Reading a Nanobody Interface on an RCK C-Terminal Domain, One Substitution at a Time

The surface covered here is mostly the face of a β-sheet, with a short helix and some loops at its edge. Apolar side chains lie along the strands, while acids, lysines and polar groups are scattered among and around them. It belongs to an RCK C-terminal domain-containing protein from Pedobacter, and the sequence below may be only one domain of it. The binder is a nanobody, a single antibody domain that makes contact largely through three loops, CDR1 to CDR3. Nothing described here was made or tested in a laboratory; the structures and the effects on binding are all computed.

Target sequence: MEKQLAKYGVPAEGIVTKLYIQRNRNSQTPYAIFTYKLNNKIWMQEVINTNSSLQVGDTLMLLCAKTDPEIFKIE

Starting nanobody sequence: QVQLVESGGGLVQPGGSLRLSCAASGFTISSFIMGWYRQAPGKQRELVARFFRNGDALYADSVKGRFTISGDNAKNTVYLQMNSLKPEDTAVYYCNARPIPALGGSSDERYWGQGTQVTVSS

Residues are numbered sequentially along each chain. In the starting model, the binder's CDR3 ran beside the target's strands. Its Pro101, Gly105 and Ser107 made backbone-to-backbone hydrogen bonds with the target's Ile48, Ile74 and Phe72, while its Ile100 and Leu103 lay against apolar surface that included the target's Val47. Charge pairs surrounded this core: binder Arg50 with target Glu70, binder Asp56 with target Lys18, and binder Arg110 with target Asp68. In CDR2, the binder's Arg53 reached target residues Tyr20, Gln22, Tyr31 and Glu46. Each step below was compared with the running best, which at first was this starting design.

Step 1. The substitution was P101D, in CDR3. It was predicted to diminish binding, so the starting design remained the running best. Pro101 had rested against the target's Phe72 and shared a backbone hydrogen bond with Ile48. The model of Asp101 was too uncertain to read contacts from. A likely reason for the loss is that a charged side chain suits the apolar surroundings of Phe72 poorly.

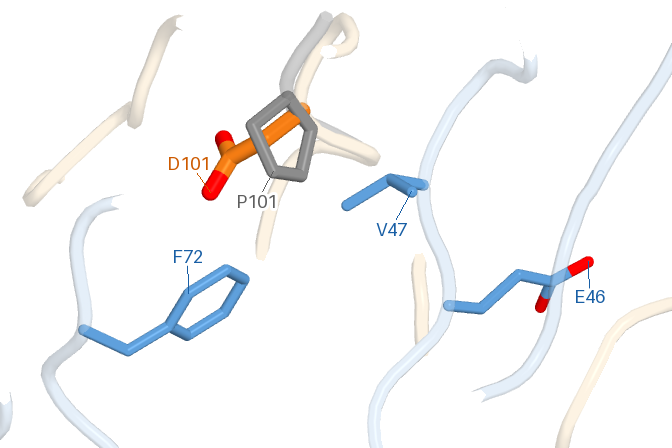
Close-up of P101D, with the old side chain in gray, the new one in orange and the target's Glu46, Val47 and Phe72 in blue. Here and below, any dashes link polar atoms that lie close in one sampled model; the text counts only contacts that most of the models share.

Step 2. D108Q, near the end of CDR3, came out level with the running best by the score and was not carried forward. Asp108 had touched the target's Glu2, an acid beside an acid. Gln108 lay instead against the target's Leu5 and Ile71. Perhaps the benefit of a longer side chain was offset by the loss of its negative charge.

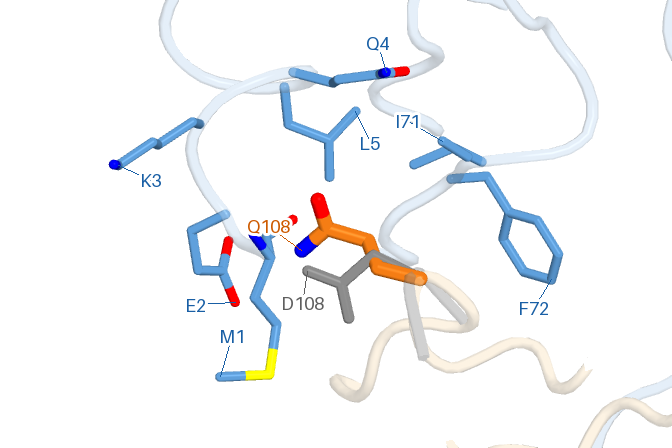
Close-up of D108Q, with the target's Met1, Glu2, Lys3, Gln4, Leu5, Ile71 and Phe72.

Step 3. At the same position, the substitution was D108E. It outperformed the running best in silico and became the new running best. Where Asp108 had met only Glu2, Glu108 touched the target's Lys3, Leu5 and Ile71, and its side chain formed a hydrogen bond to the backbone of Gln4. Glutamate is longer than aspartate but keeps the charge, which probably lets it use both the apolar and the polar parts of this edge.

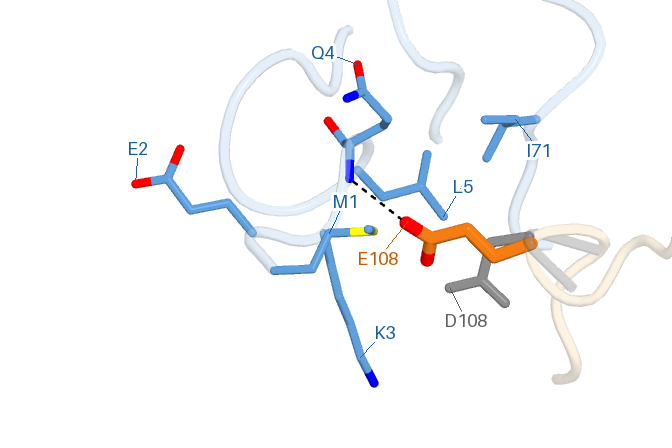
Close-up of D108E, with the target's Met1, Glu2, Lys3, Gln4, Leu5 and Ile71.

Step 4. Two neighboring CDR3 glycines changed together, G104K and G105I. The pair was inferior by the score, and the running best stood. Gly104 had only grazed the target's Lys73 and Ile74, while Gly105 had held a backbone-to-backbone hydrogen bond with Ile74. In the new model Lys104 took over that bond, and Ile105 skimmed Phe72 and Lys73. Binder Phe52 lost its contact with target Gln45, and binder Ser106 its contact with Lys73. A new lysine close to the target's Lys73 may have been unfavorable, but the two changes cannot be judged separately.

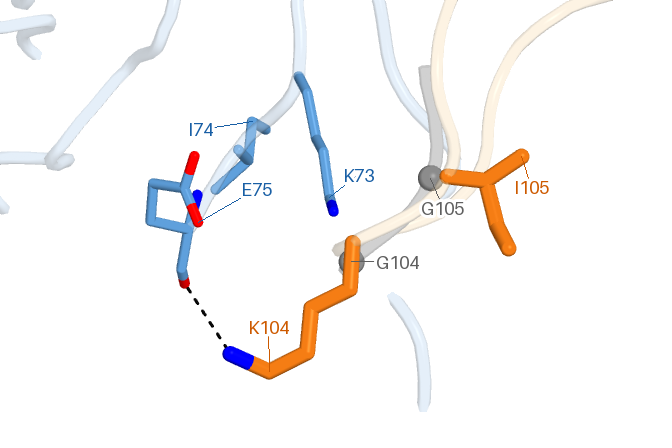
Close-up of G104K and G105I, with the target's Lys73, Ile74 and Glu75.

Step 5. L103E, in the middle of CDR3, was predicted to diminish binding and was set aside. Leu103 had been in contact with the target's Val47, Leu54 and Ile74, all apolar. Glu103 gave up those contacts for a hydrogen bond to Ser53. That single polar contact probably could not repay the cost of placing a charge in an apolar setting.

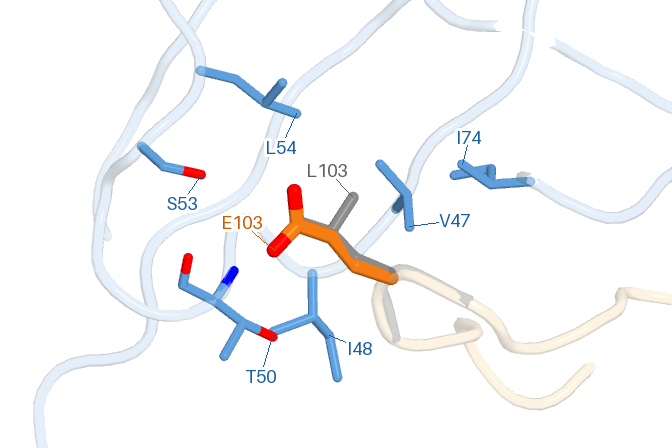
Close-up of L103E, with the target's Val47, Ile48, Thr50, Ser53, Leu54 and Ile74.

Step 6. S106T, also in CDR3, made about no difference by the score, and the running best was kept. Both Ser106 and Thr106 lay against the target's Lys73. The two side chains are alike in polarity and differ by one methyl group, which fits the flat result.

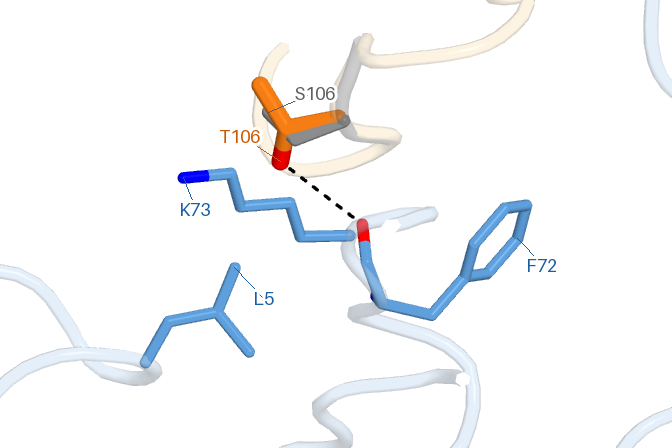
Close-up of S106T, with the target's Leu5, Phe72 and Lys73.

Step 7. I100Y, near the start of CDR3, underperformed in silico and was not adopted. Ile100 had nestled among the target's Tyr31, Glu46, Val47 and Ile48, whereas Tyr100 touched only Tyr31 and Ile48. Nearby, binder Phe52 came away from target Gln45, and binder Arg53 lost its side-chain hydrogen bond to Gln22 and its contact with Glu46. The larger aromatic ring may simply have been too bulky for this spot.

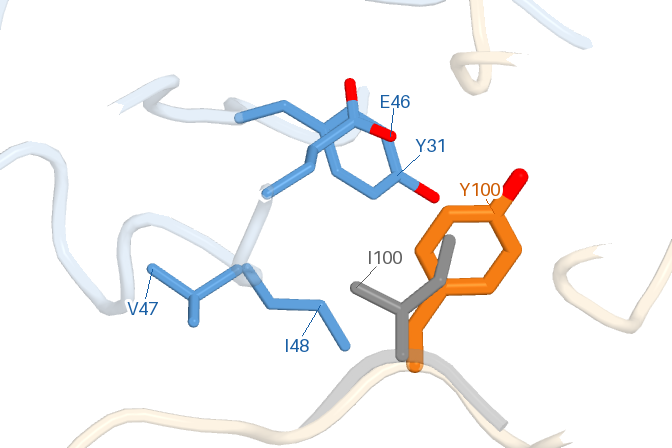
Close-up of I100Y, with the target's Tyr31, Glu46, Val47 and Ile48.

Step 8. R53G in CDR2 and S107T in CDR3 were introduced together. The double substitution was predicted to boost binding and became the running best. Arg53 had made side-chain and backbone hydrogen bonds and broad contact with the target's Tyr20, Gln22, Tyr31 and Glu46; Gly53 kept just a backbone hydrogen bond to Tyr20. Thr107 reproduced the contacts of Ser107 with Glu70 and Phe72. Elsewhere, binder Ser30 met Gln22, while binder Arg50 lost its hydrogen bond to the backbone of Met44. So many lost contacts do not explain a gain, and this step cannot say which change produced it.

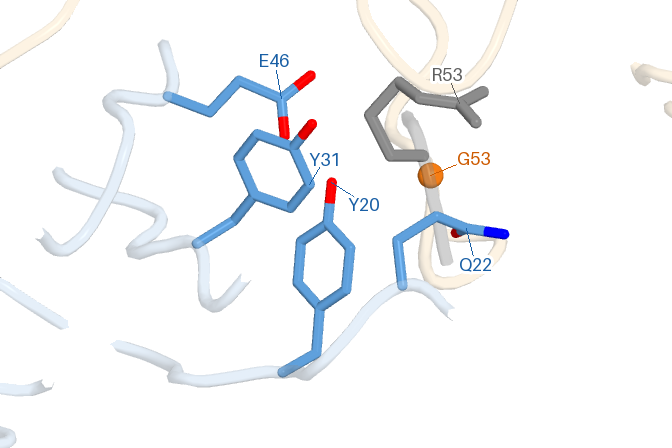
Close-up of R53G, with the target's Tyr20, Gln22, Tyr31 and Glu46.

Step 9. The substitution was L103N. By the score it was inferior to the running best, which was retained. Leu103 had been lying against the target's Val47; Asn103 made only marginal contact with Val47 and Ile74. As with glutamate here, a polar side chain seems a poor match for apolar neighbors, even without a charge.

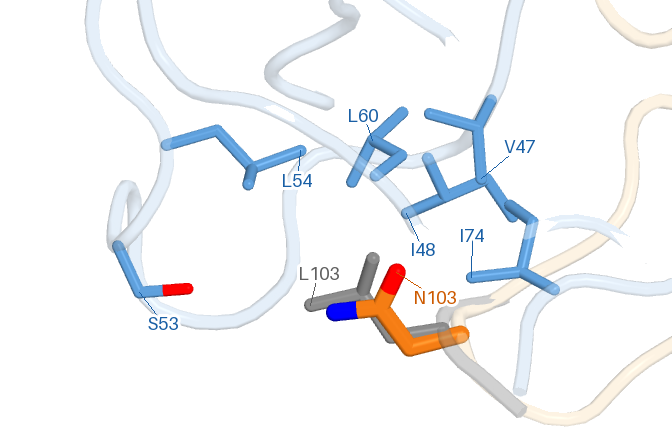
Close-up of L103N, with the target's Val47, Ile48, Ser53, Leu54, Leu60 and Ile74.

Step 10. I33L, in CDR1, outperformed the running best in silico and replaced it. Both Ile33 and Leu33 rested against the target's Glu46. Binder Ser30 lost its contact with Gln22, and binder Glu108 its hydrogen bond to the backbone of Gln4. The two side chains have the same size and polarity, and the listed contacts do not account for the improvement.

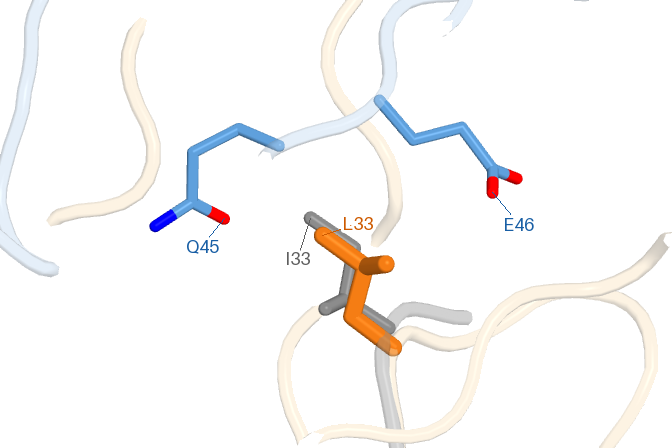
Close-up of I33L, with the target's Gln45 and Glu46.

Step 11. S30V, also in CDR1, left predicted binding about unchanged, and the running best stayed in place. Ser30 had come only lightly near the target's Gln22 and Tyr31, while Val30 settled against Gln22. An apolar side chain beside a polar one may have little to gain from the closer contact.

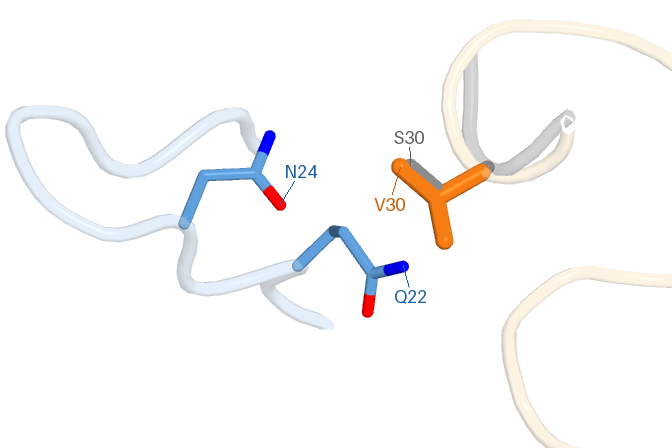
Close-up of S30V, with the target's Gln22 and Asn24.

Step 12. R110Q, at the far end of CDR3, was superior by the score and became the running best. Arg110 had formed a salt bridge with the target's Asp68 and touched Ile71; Gln110 only brushed Ile71. In the new model, however, binder Arg98 formed a salt bridge with Asp68, binder Tyr37 a hydrogen bond to it, and binder Glu108 regained its bond to the backbone of Gln4. Asp68 thus still had a positive partner, which may be why losing Arg110 did no harm.

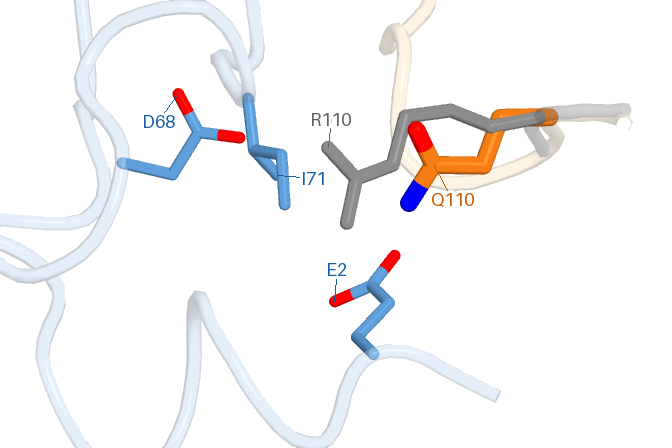
Close-up of R110Q, with the target's Glu2, Asp68 and Ile71.

Step 13. A102V, in CDR3, was on a par with the running best by the score and was not taken up. Ala102 had sat at the margin of the target's Val47, Ile48 and Ile74, and Val102 pressed more firmly on Ile48. Both side chains are apolar, and the small increase in size apparently added little.

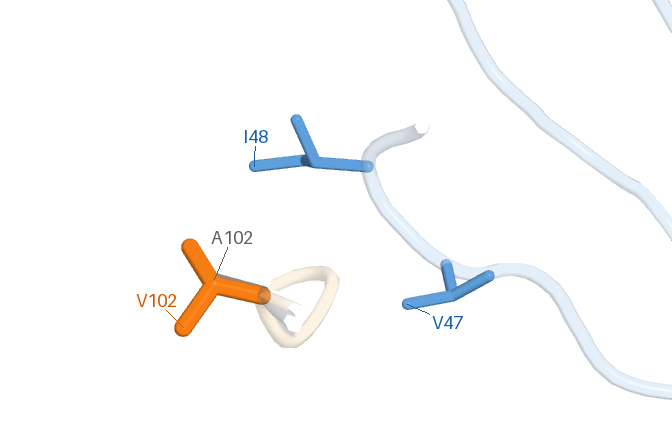
Close-up of A102V, with the target's Val47 and Ile48.

Step 14. Position 101 changed again, this time by P101I. The substitution was predicted to diminish binding, and the running best held. Pro101 had touched the target's Phe72; Ile101 touched Phe72 and Val47 and kept the backbone hydrogen bond with Ile48. Binder Leu103 also gained contact with Leu54. These contacts offer no explanation for the loss.

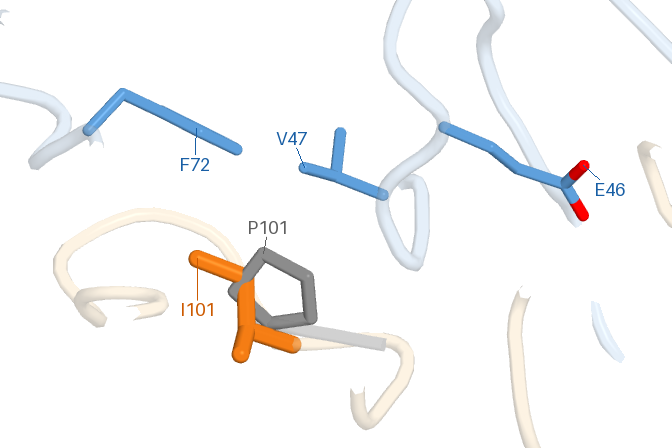
Close-up of P101I, with the target's Glu46, Val47 and Phe72.

Step 15. L33R in CDR1 and G53R in CDR2 were made together. The pair was far inferior by the score and was rejected. Leu33 had rested against the target's Glu46; Arg33 did so too and added a hydrogen bond to Gln45. Gly53 had made backbone hydrogen bonds to Tyr20 and Glu46, while Arg53 spread over Tyr20, Gln22, Tyr31 and Glu46, with side-chain hydrogen bonds to Gln22 and Tyr31. The richer contacts do not explain so large a drop, nor can it be assigned to either arginine.

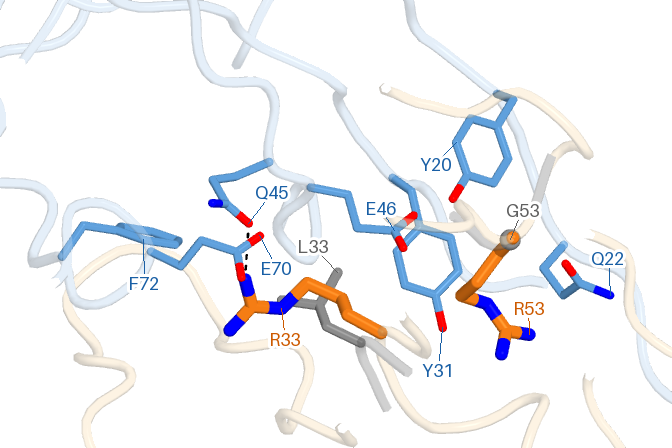
Close-up of G53R and L33R, with the target's Tyr20, Gln22, Tyr31, Gln45, Glu46, Glu70 and Phe72.

Step 16. G53R was then made alone. It underperformed the running best in silico by a large margin, and the running best was kept. Arg53 again formed side-chain hydrogen bonds to the target's Gln22 and Tyr31 and lay against Tyr31 and Glu46, but binder Leu103 lost its contact with Val47. This arginine was therefore enough by itself for a large predicted loss. A long, charged side chain may cost more here than its contacts return.

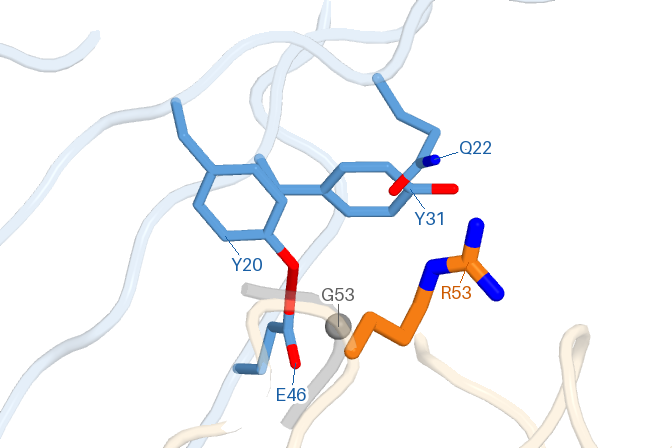
Close-up of G53R, with the target's Tyr20, Gln22, Tyr31 and Glu46.

The overall best was the design reached at step 12, which carries I33L, R53G, S107T, D108E and R110Q. By the score it is far superior to the starting design.

Final nanobody sequence: QVQLVESGGGLVQPGGSLRLSCAASGFTISSFLMGWYRQAPGKQRELVARFFGNGDALYADSVKGRFTISGDNAKNTVYLQMNSLKPEDTAVYYCNARPIPALGGSTEEQYWGQGTQVTVSS

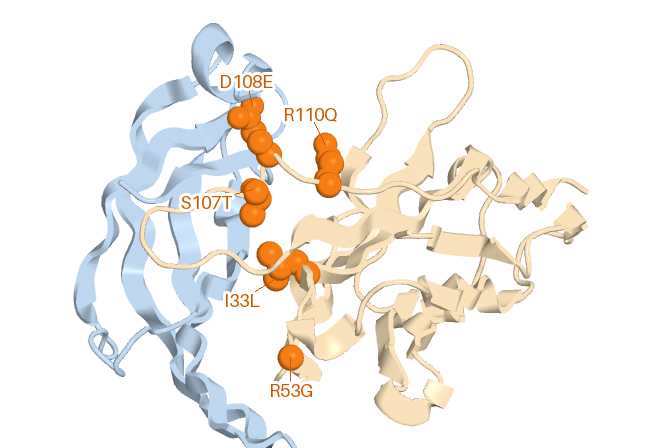
The whole final complex, with the target in pale blue, the binder in pale orange and the side chains that differ from the start as orange spheres.

What does this target want from a binder? The predictions favor an apolar center in CDR3. Position 103 calls for leucine, since both glutamate and asparagine were worse, and position 100 favors isoleucine over the bulkier tyrosine. Proline is preferred at 101; aspartate and isoleucine both fell short, so being apolar is not enough there. The glycines at 104 and 105 are best left alone, although they were only changed together.

At the edge, position 108 favors glutamate, which combines reach with negative charge. Glutamine is acceptable at 110 while Arg98 can pair with the target's Asp68. The pairs of Arg50 with Glu70 and Asp56 with Lys18 persist in the final model, but neither was tested by substitution. Leucine is favored at 33, for reasons the contacts do not show.

In CDR2, the predictions favor glycine at 53 and warn against arginine, however many contacts it appears to make. Threonine at 107 came in with that glycine, so its own share is unknown. Positions 30, 102 and 106 tolerated small changes without clear benefit. The broader lesson is that a longer list of contacts did not reliably mean better predicted binding.